# Designing a minibinder against ribosomal protein bS6

The target is small ribosomal subunit protein bS6 from Verrucomicrobiota.

Target sequence: MKTRNYSATIVIDPSGSEGSSNEMIPKLTEAIAQSDGEVNKVVELGQHDFAYPIKKNFTKGTYLQFEITGSPDTPGKIKEKLRLEKKVDRILIECSN

Starting binder: SEEERFEANLKGLAAMIEMVMIKNGRDPKKAGFAGPKEGIPPLVRLSKSAIMDFLGVSAEEADRLVAEMEKRFNVRIELFENDEELNQ

Predicted structure:
């Protein structure tokens, strides 16, 4: 069985009531677990204004970084799982090993 | 249109670069990426396969986007074929 270490940078919409990282981190951790990934660490990188917004009404986001152990299939599963999350704006997954 | 798609992908690449800078503890505004193309461009190390994955584009389109990014934005991109080469 091959295991790989990943760094997932996930940007979430900070707008709306109760859209805080405290509410989103458990949800994202569960989605990653359902994608055959184990979250080893979460880093809150803070809220940042986008230099180049993609969507007109989405000018800033909260950046979360997840350190994940999983399989070679885990990044694709995470992206597919999170496509349905309205609060998730962007996902960048990089192999860290 | 093809031109509109290219411009959207260019904005997407800028967003990806912004994410890479922030995850590495760099502020895109202080580094000079956000704003006019002036001063010494910050160097960003990117994986072509990661660009293709993030944007849903071909390798050829990724090369074109990287070249245009360096032309229009204050950034220098060191481009690797994949994450494995980038991490060596």
């Amino acid at each position: 069985m091959k295991t790989r270490n990943y760094s997932a940078t996930i940007v979430i919409d900070p707008s709306g009531s109760e859209g805080s990282s405290n509410e989103m981190i458990p949800k994202l951790t569960e989605a990653i677990a359902q994608s055959d990934g184990e979250v080893n660490k979460v880093v809150e990188l803070g809220q940042h204004d986008f230099a180049y917004p993609i969507k007109k009404n989405f000018t800033k986001g909260t950046y979360l970084q997840f350190e994940i152990t999983g399989s070679p299939d885990t990044p694709g599963k995470i992206k597919e799982k999170l496509r349905l999350e309205k609060k998730v704006d962007r996902i960048l997954i990089e192999c860290s090993n | 249109s093809e031109e509109e798609r290219f411009e959207a992908n260019l904005k997407g690449l800028a967003a990806m670069i912004e994410m890479v800078m922030i995850k590495n503890g760099r502020d895109p505004k202080k580094a000079g990426f956000a704003g006019p193309k002036e001063g010494i461009p910050p160097l960003v190390r990117l994986s072509k396969s990661a660009i293709m994955d993030f944007l849903g584009v071909s390798a050829e389109e990724a090369d074109r986007l990287v070249a245009e990014m360096e032309k229009r934005f204050n950034v220098r991109i060191e481009l690797f074929e994949n994450d494995e080469e980038l991490n060596q």

Every structure and outcome here comes from computational prediction, and none has been confirmed by experiment.

## Helix 1 and the binder loops beside target Tyr52

Round 1 makes three substitutions in the binder: E18A, M19F and F73Y. In helix 1, Glu18 lies against target Phe50 and Ala51, hydrogen bonding to the Ala51 backbone, while Met19 sits on the target's sheet among Thr9, Val11, Tyr63, Arg90, Ile91 and Leu92. Phe73, in a loop, touches target Tyr52. The variant ranks far lower than the starting design, which remains the baseline. It cannot be placed reliably on the target. A rigid ring may not fit where flexible Met19 did, though the three changes are not separated.

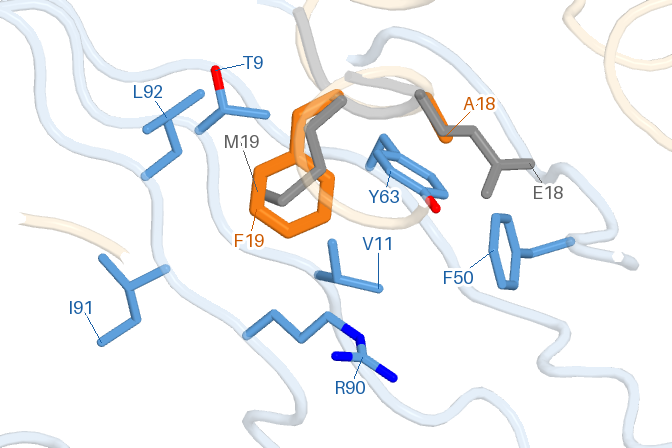
M19F and E18A, with old side chains in gray, new ones in orange, and target residues including Val11, Phe50, Tyr63 and Leu92 in blue. Only one of the repeated predictions is pictured each time, with dashes for its possible hydrogen bonds; some don't hold up in repeat predictions, and the text doesn't count them.

Round 2 tries M16F at a helix 1 position that rests on target Leu92. Predicted affinity falls. The ring still reaches Leu92, but binder Phe33 trades its hold on target Tyr52 for contact with Ala51, and binder Ala15 leaves target Ile54. The bulkier side chain probably disturbs how the binder seats.

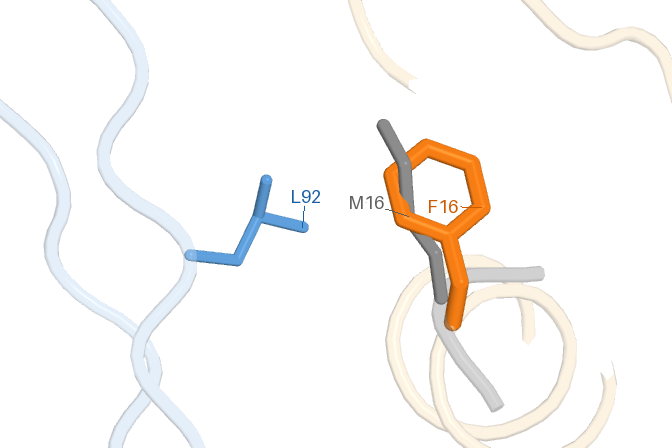
M16F beside target Leu92.

Round 3 pairs V20F with F33Y. Val20, in helix 1, only grazes target Leu92, whereas loop residue Phe33 leans on target Tyr52 and makes a backbone hydrogen bond to it. The pair scores below the baseline. Phe20 merely brushes target Glu94, and Tyr33 finds no lasting contact, although binder Ala34 now meets target Ala51. Losing the grip on Tyr52 with so little in return may be the cost.

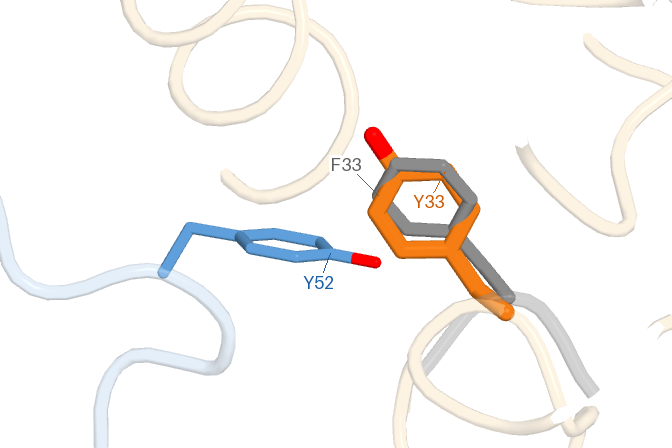
F33Y beside target Tyr52.

Round 4 combines K11I in helix 1, A50T in helix 2 and F73Y. Of the old residues, only Phe73 has a consistent partner, target Tyr52. This design is predicted to bind better, and all three substitutions enter the baseline. Tyr73 keeps the Tyr52 contact, Thr50 skims target Leu92, Ile93 and Glu94, and Ile11 makes no stable contact. Such small differences do not explain the gain or single out one substitution.

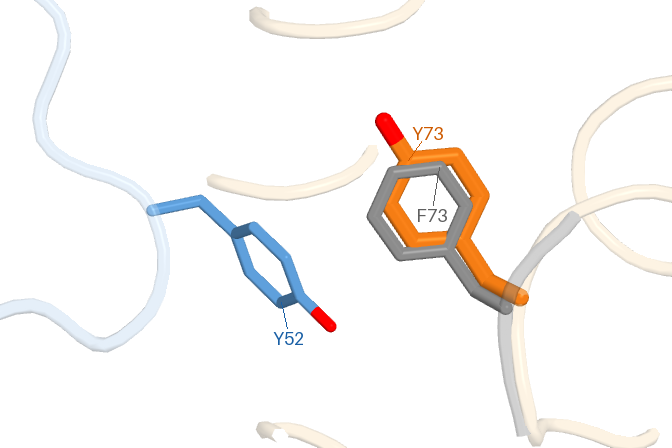
F73Y beside target Tyr52.

## The target's C-terminal strand and neighboring sheet

Round 5 introduces F54M in binder helix 2, where the phenylalanine covers target Ile91 and Leu92. It ranks lower than the new baseline. Met54 lies against target Arg90 instead, and although helix 1 picks up some packing, its Ala14 loses target Tyr52. A broad ring seems to suit this hydrophobic stretch of strand better than a slender chain.

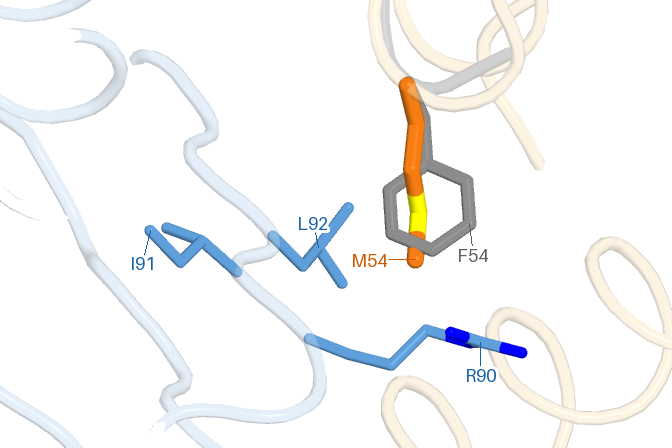
F54M with target Arg90, Ile91 and Leu92.

In round 6 the substitutions are K23D and F33H. Lys23, in helix 1, forms a salt bridge with target Glu94, and Phe33 holds target Tyr52. Predicted affinity falls sharply. Asp23 hydrogen bonds to target Thr9 but puts a negative charge close to Glu94, and His33 hardly reaches Tyr52. Turning attraction into repulsion is a likely cause, perhaps compounded by the loop change. A new salt bridge from binder Glu18 to target Arg90 does not rescue it.

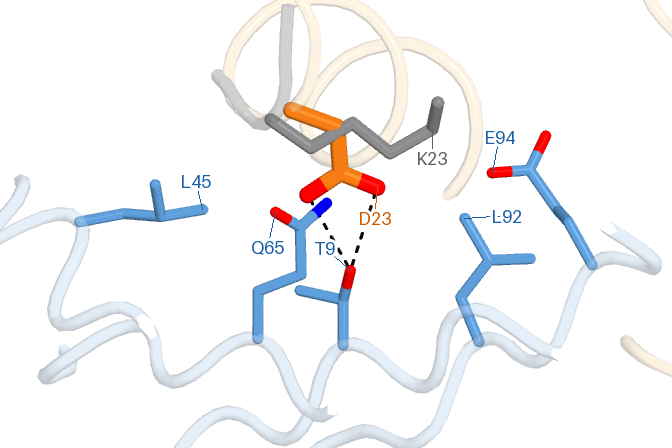
K23D with target residues including Thr9 and Glu94.

Round 7 changes the same positions, as K23V and F33I, and adds D53Q in helix 2, where Asp53 forms a salt bridge with target Lys79. The variant scores below the baseline. Val23 touches target Thr9, Ile33 contacts target Tyr52 without the hydrogen bond, and Gln53 makes a backbone hydrogen bond to Lys79. Giving up both original salt bridges plausibly hurts, and the absence of repulsion at Glu94 may be why the loss is smaller than in round 6.

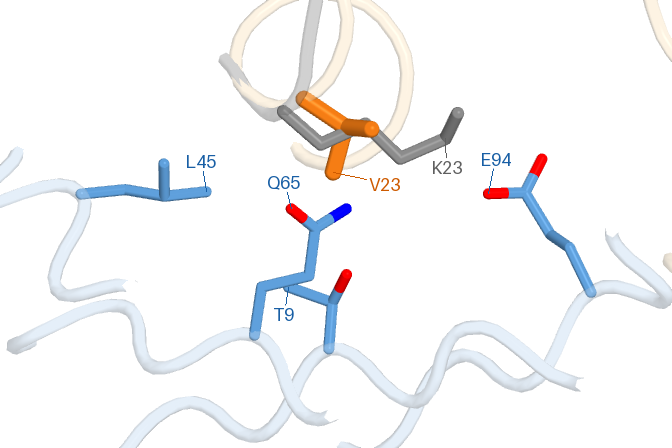
K23V with target Thr9, Leu45, Gln65 and Glu94.

Round 8 makes F54N and D83R. Phe54 covers target Ile91 and Leu92, while Asp83, in helix 4, touches target Cys95 and hydrogen bonds to its backbone. The result is predicted to bind worse. Asn54 hydrogen bonds to target Lys79 and the Ile93 backbone, but Arg83 has no settled partner, and binder Asn87 also loses its bond to Cys95. The new polar contacts apparently cannot repay the loss of both the ring and the helix 4 attachment.

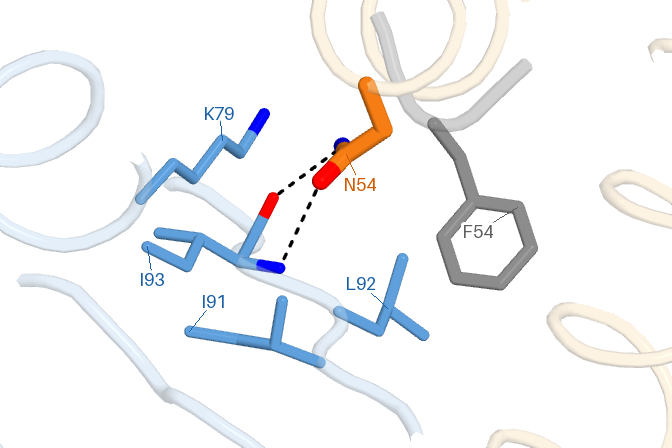
F54N with target Lys79, Ile91, Leu92 and Ile93.

Round 9 brings together A15F, M19G and A34E. In the baseline, Ala15 touches target Ile54, Met19 fills its site on the sheet, and loop residue Ala34 lies just within reach of target Ala51 and Tyr52. Predicted affinity is far lower, and no dependable binding mode emerges. Glycine removes the Met19 side chain and tends to destabilize helices, making it the natural suspect, though the other two changes may contribute.

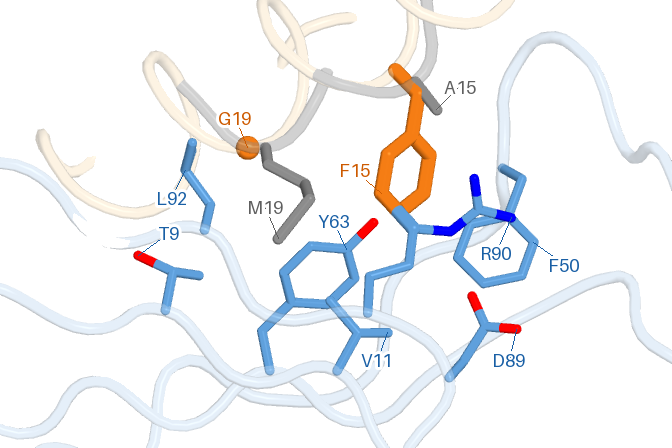
M19G and A15F with target residues including Val11, Phe50, Tyr63 and Arg90.

## Helix 1 along the target's His48 to Tyr52 segment

Round 10 tests I22M with D83I. Ile22 sits against target His48 and Tyr63, and Asp83 bonds to the backbone of target Cys95. The design ranks far lower. Met22 keeps both partners and adds target Leu45, while Ile83 lies on target Glu94, its side chain unable to hydrogen bond. Binder Phe54 also loses target Ile91. The missing Cys95 bond is a plausible cause, as in round 8, but Met22 may also unsettle the packing.

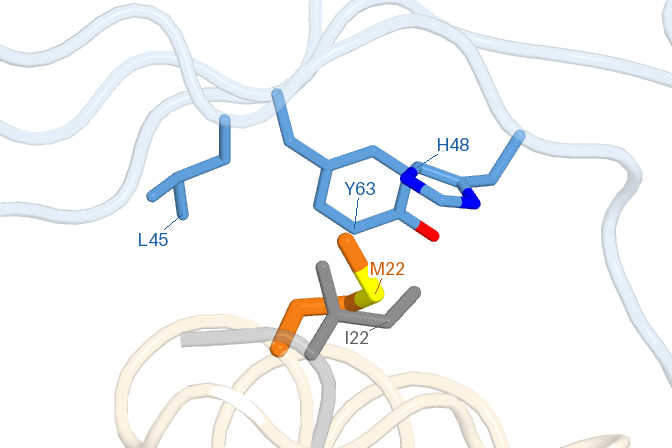
I22M with target Leu45, His48 and Tyr63.

Round 11 makes E18A alone. In the baseline, Glu18 contacts target Phe50 and Ala51 and hydrogen bonds to the backbones of Ala51 and Tyr52. Predicted affinity rises, and the substitution is carried forward. Binder Ala18 and Ala15 now both meet Tyr52, and Ile22 reaches target Leu45, while binder Phe33 lets go of Tyr52. Partly burying a carboxylate probably cost more than its hydrogen bonds returned. The result also suggests that E18A was not the main trouble in round 1.

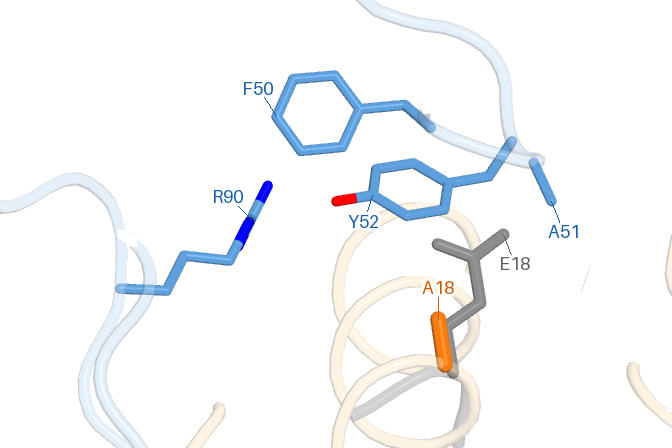
E18A with target Phe50, Ala51, Tyr52 and Arg90.

Round 12 applies A15D, M16F and A34G. Ala15 now touches target Tyr52 and Arg90, Met16 rests on target Leu92, and Ala34 grazes target Ala51. The combination scores far below the baseline. Asp15 forms a salt bridge with Arg90 but loses Tyr52, Phe16 stays on Leu92, and Gly34 remains peripheral. Desolvating the aspartate may outweigh its salt bridge, although M16F was already unfavorable alone and could share the blame.

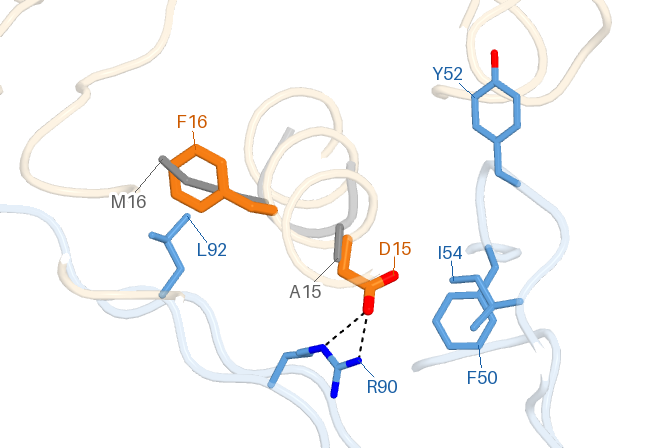
A15D and M16F with target residues including Tyr52, Arg90 and Leu92.

Round 13 places I22R where the isoleucine nestles among target Leu45, His48 and Tyr63. This variant is predicted to bind much worse. Arg22 finds a salt bridge to target Asp49 and a hydrogen bond to Gln65, but the binder shifts, taking its Met19 off target Tyr63 and its Ala15 off target Tyr52. Satisfying the long, charged side chain appears to pull helix 1 out of its hydrophobic seat.

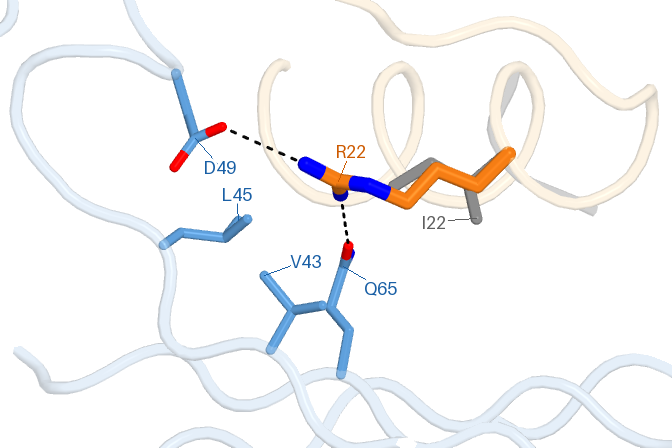
I22R with target Val43, Leu45, Asp49 and Gln65, the old binder superimposed on the new pose.

## The hydrophobic center and its rim

Round 14 couples M19W with A34V. Met19 occupies the patch around target Val11, Tyr63 and Leu92, and Ala34 makes only glancing contact with target Ala51. Predicted affinity falls steeply, and the binder has no well-defined position. Tryptophan is probably too large for the site. Position 19 has not been changed alone, but Phe, Gly and Trp all accompany the same collapse, which points to a close fit for methionine.

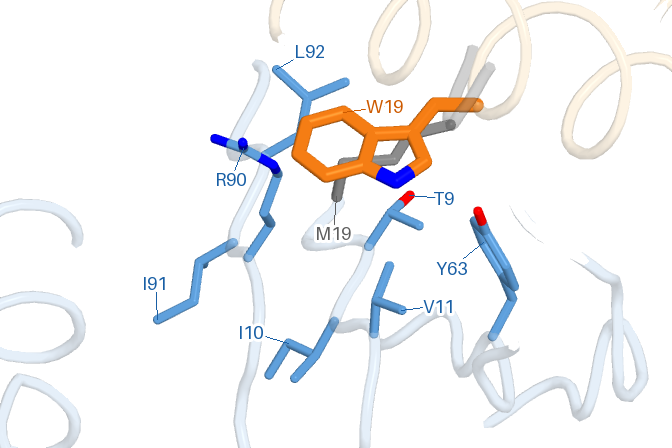
M19W with target residues including Thr9, Val11, Tyr63 and Leu92.

Round 15 makes F54I, replacing the ring that now spans target Arg90, Ile91 and Leu92. It ranks far below the baseline. Ile54 scarcely reaches Leu92, and a regained salt bridge between binder Asp53 and target Lys79 does not compensate. Taken with Met and Asn at this position, this suggests that the site needs the reach and flat face of the ring as well as its hydrophobicity.

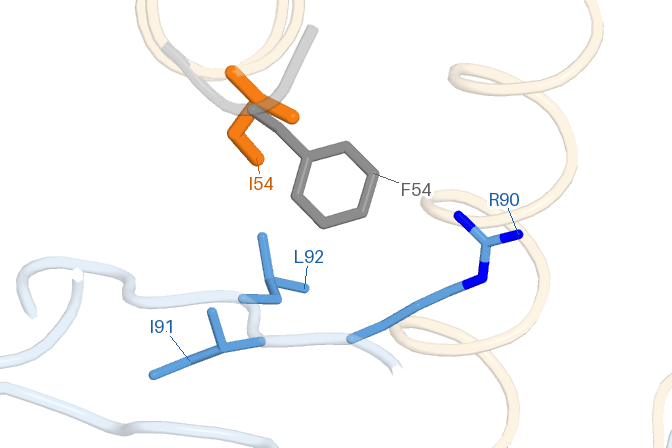
F54I with target Arg90, Ile91 and Leu92.

Round 16 joins A18M to I77V. Ala18 touches target Tyr52, while Ile77, in the binder's second strand, has no regular contact with the target. Predicted affinity is higher, and both substitutions are kept. Met18 spreads over target Phe50, Ala51 and Tyr52, binder Ile11 gains target Pro53, and binder Phe33 and Ala34 settle on Ala51. Val77 stays off the interface. Methionine probably restores the packing that glutamate offered without its charge, though an indirect effect of I77V cannot be excluded.

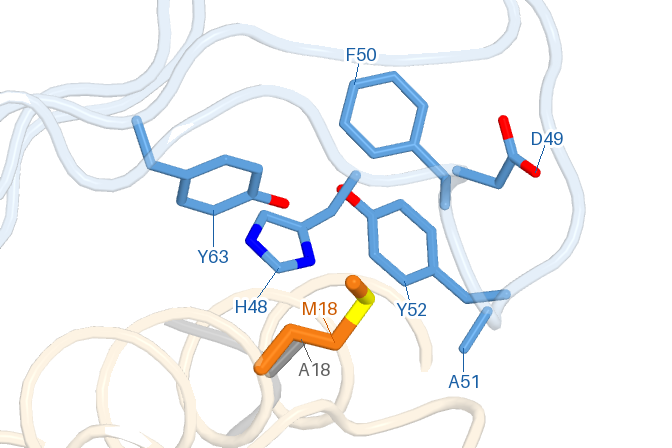
A18M with target residues including Phe50, Ala51 and Tyr52.

## The interface as a whole

The round 16 design is the best overall, carrying K11I, E18M, A50T, F73Y and I77V. It ranks far higher than the starting design, and its interface is predicted with confidence.

Final binder: SEEERFEANLIGLAAMIMMVMIKNGRDPKKAGFAGPKEGIPPLVRLSKSTIMDFLGVSAEEADRLVAEMEKRYNVRVELFENDEELNQ

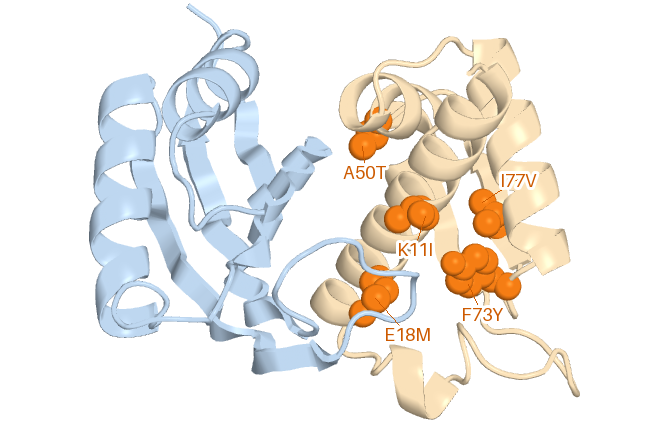
The whole final complex, with the target pale blue, the binder pale orange and side chains that differ from the start as orange spheres.

The predictions favor a binder with a closely fitted hydrophobic center. That means flexible Met19 on the sheet around target Val11, Tyr63 and Leu92, compact Ile22 against target Leu45, His48 and Tyr63, and aromatic Phe54 across target Arg90 to Leu92, with methionine preferred to phenylalanine at binder position 16. Facing the target loop from Phe50 to Pro53, they favor uncharged side chains: alanine at binder position 15, and alanine or, apparently better, methionine at 18.

Around that center, the higher-ranking designs keep binder Lys23 paired with target Glu94, and binder Asp83 and Asn87 bonded to the backbone of target Cys95, though the evidence comes from combined substitutions. The changes to avoid are rings or glycine at binder position 19, loss of the ring at 54, an acid facing target Glu94, and charges at binder positions 15 or 22, where designs that gain a salt bridge still have much lower predicted affinity.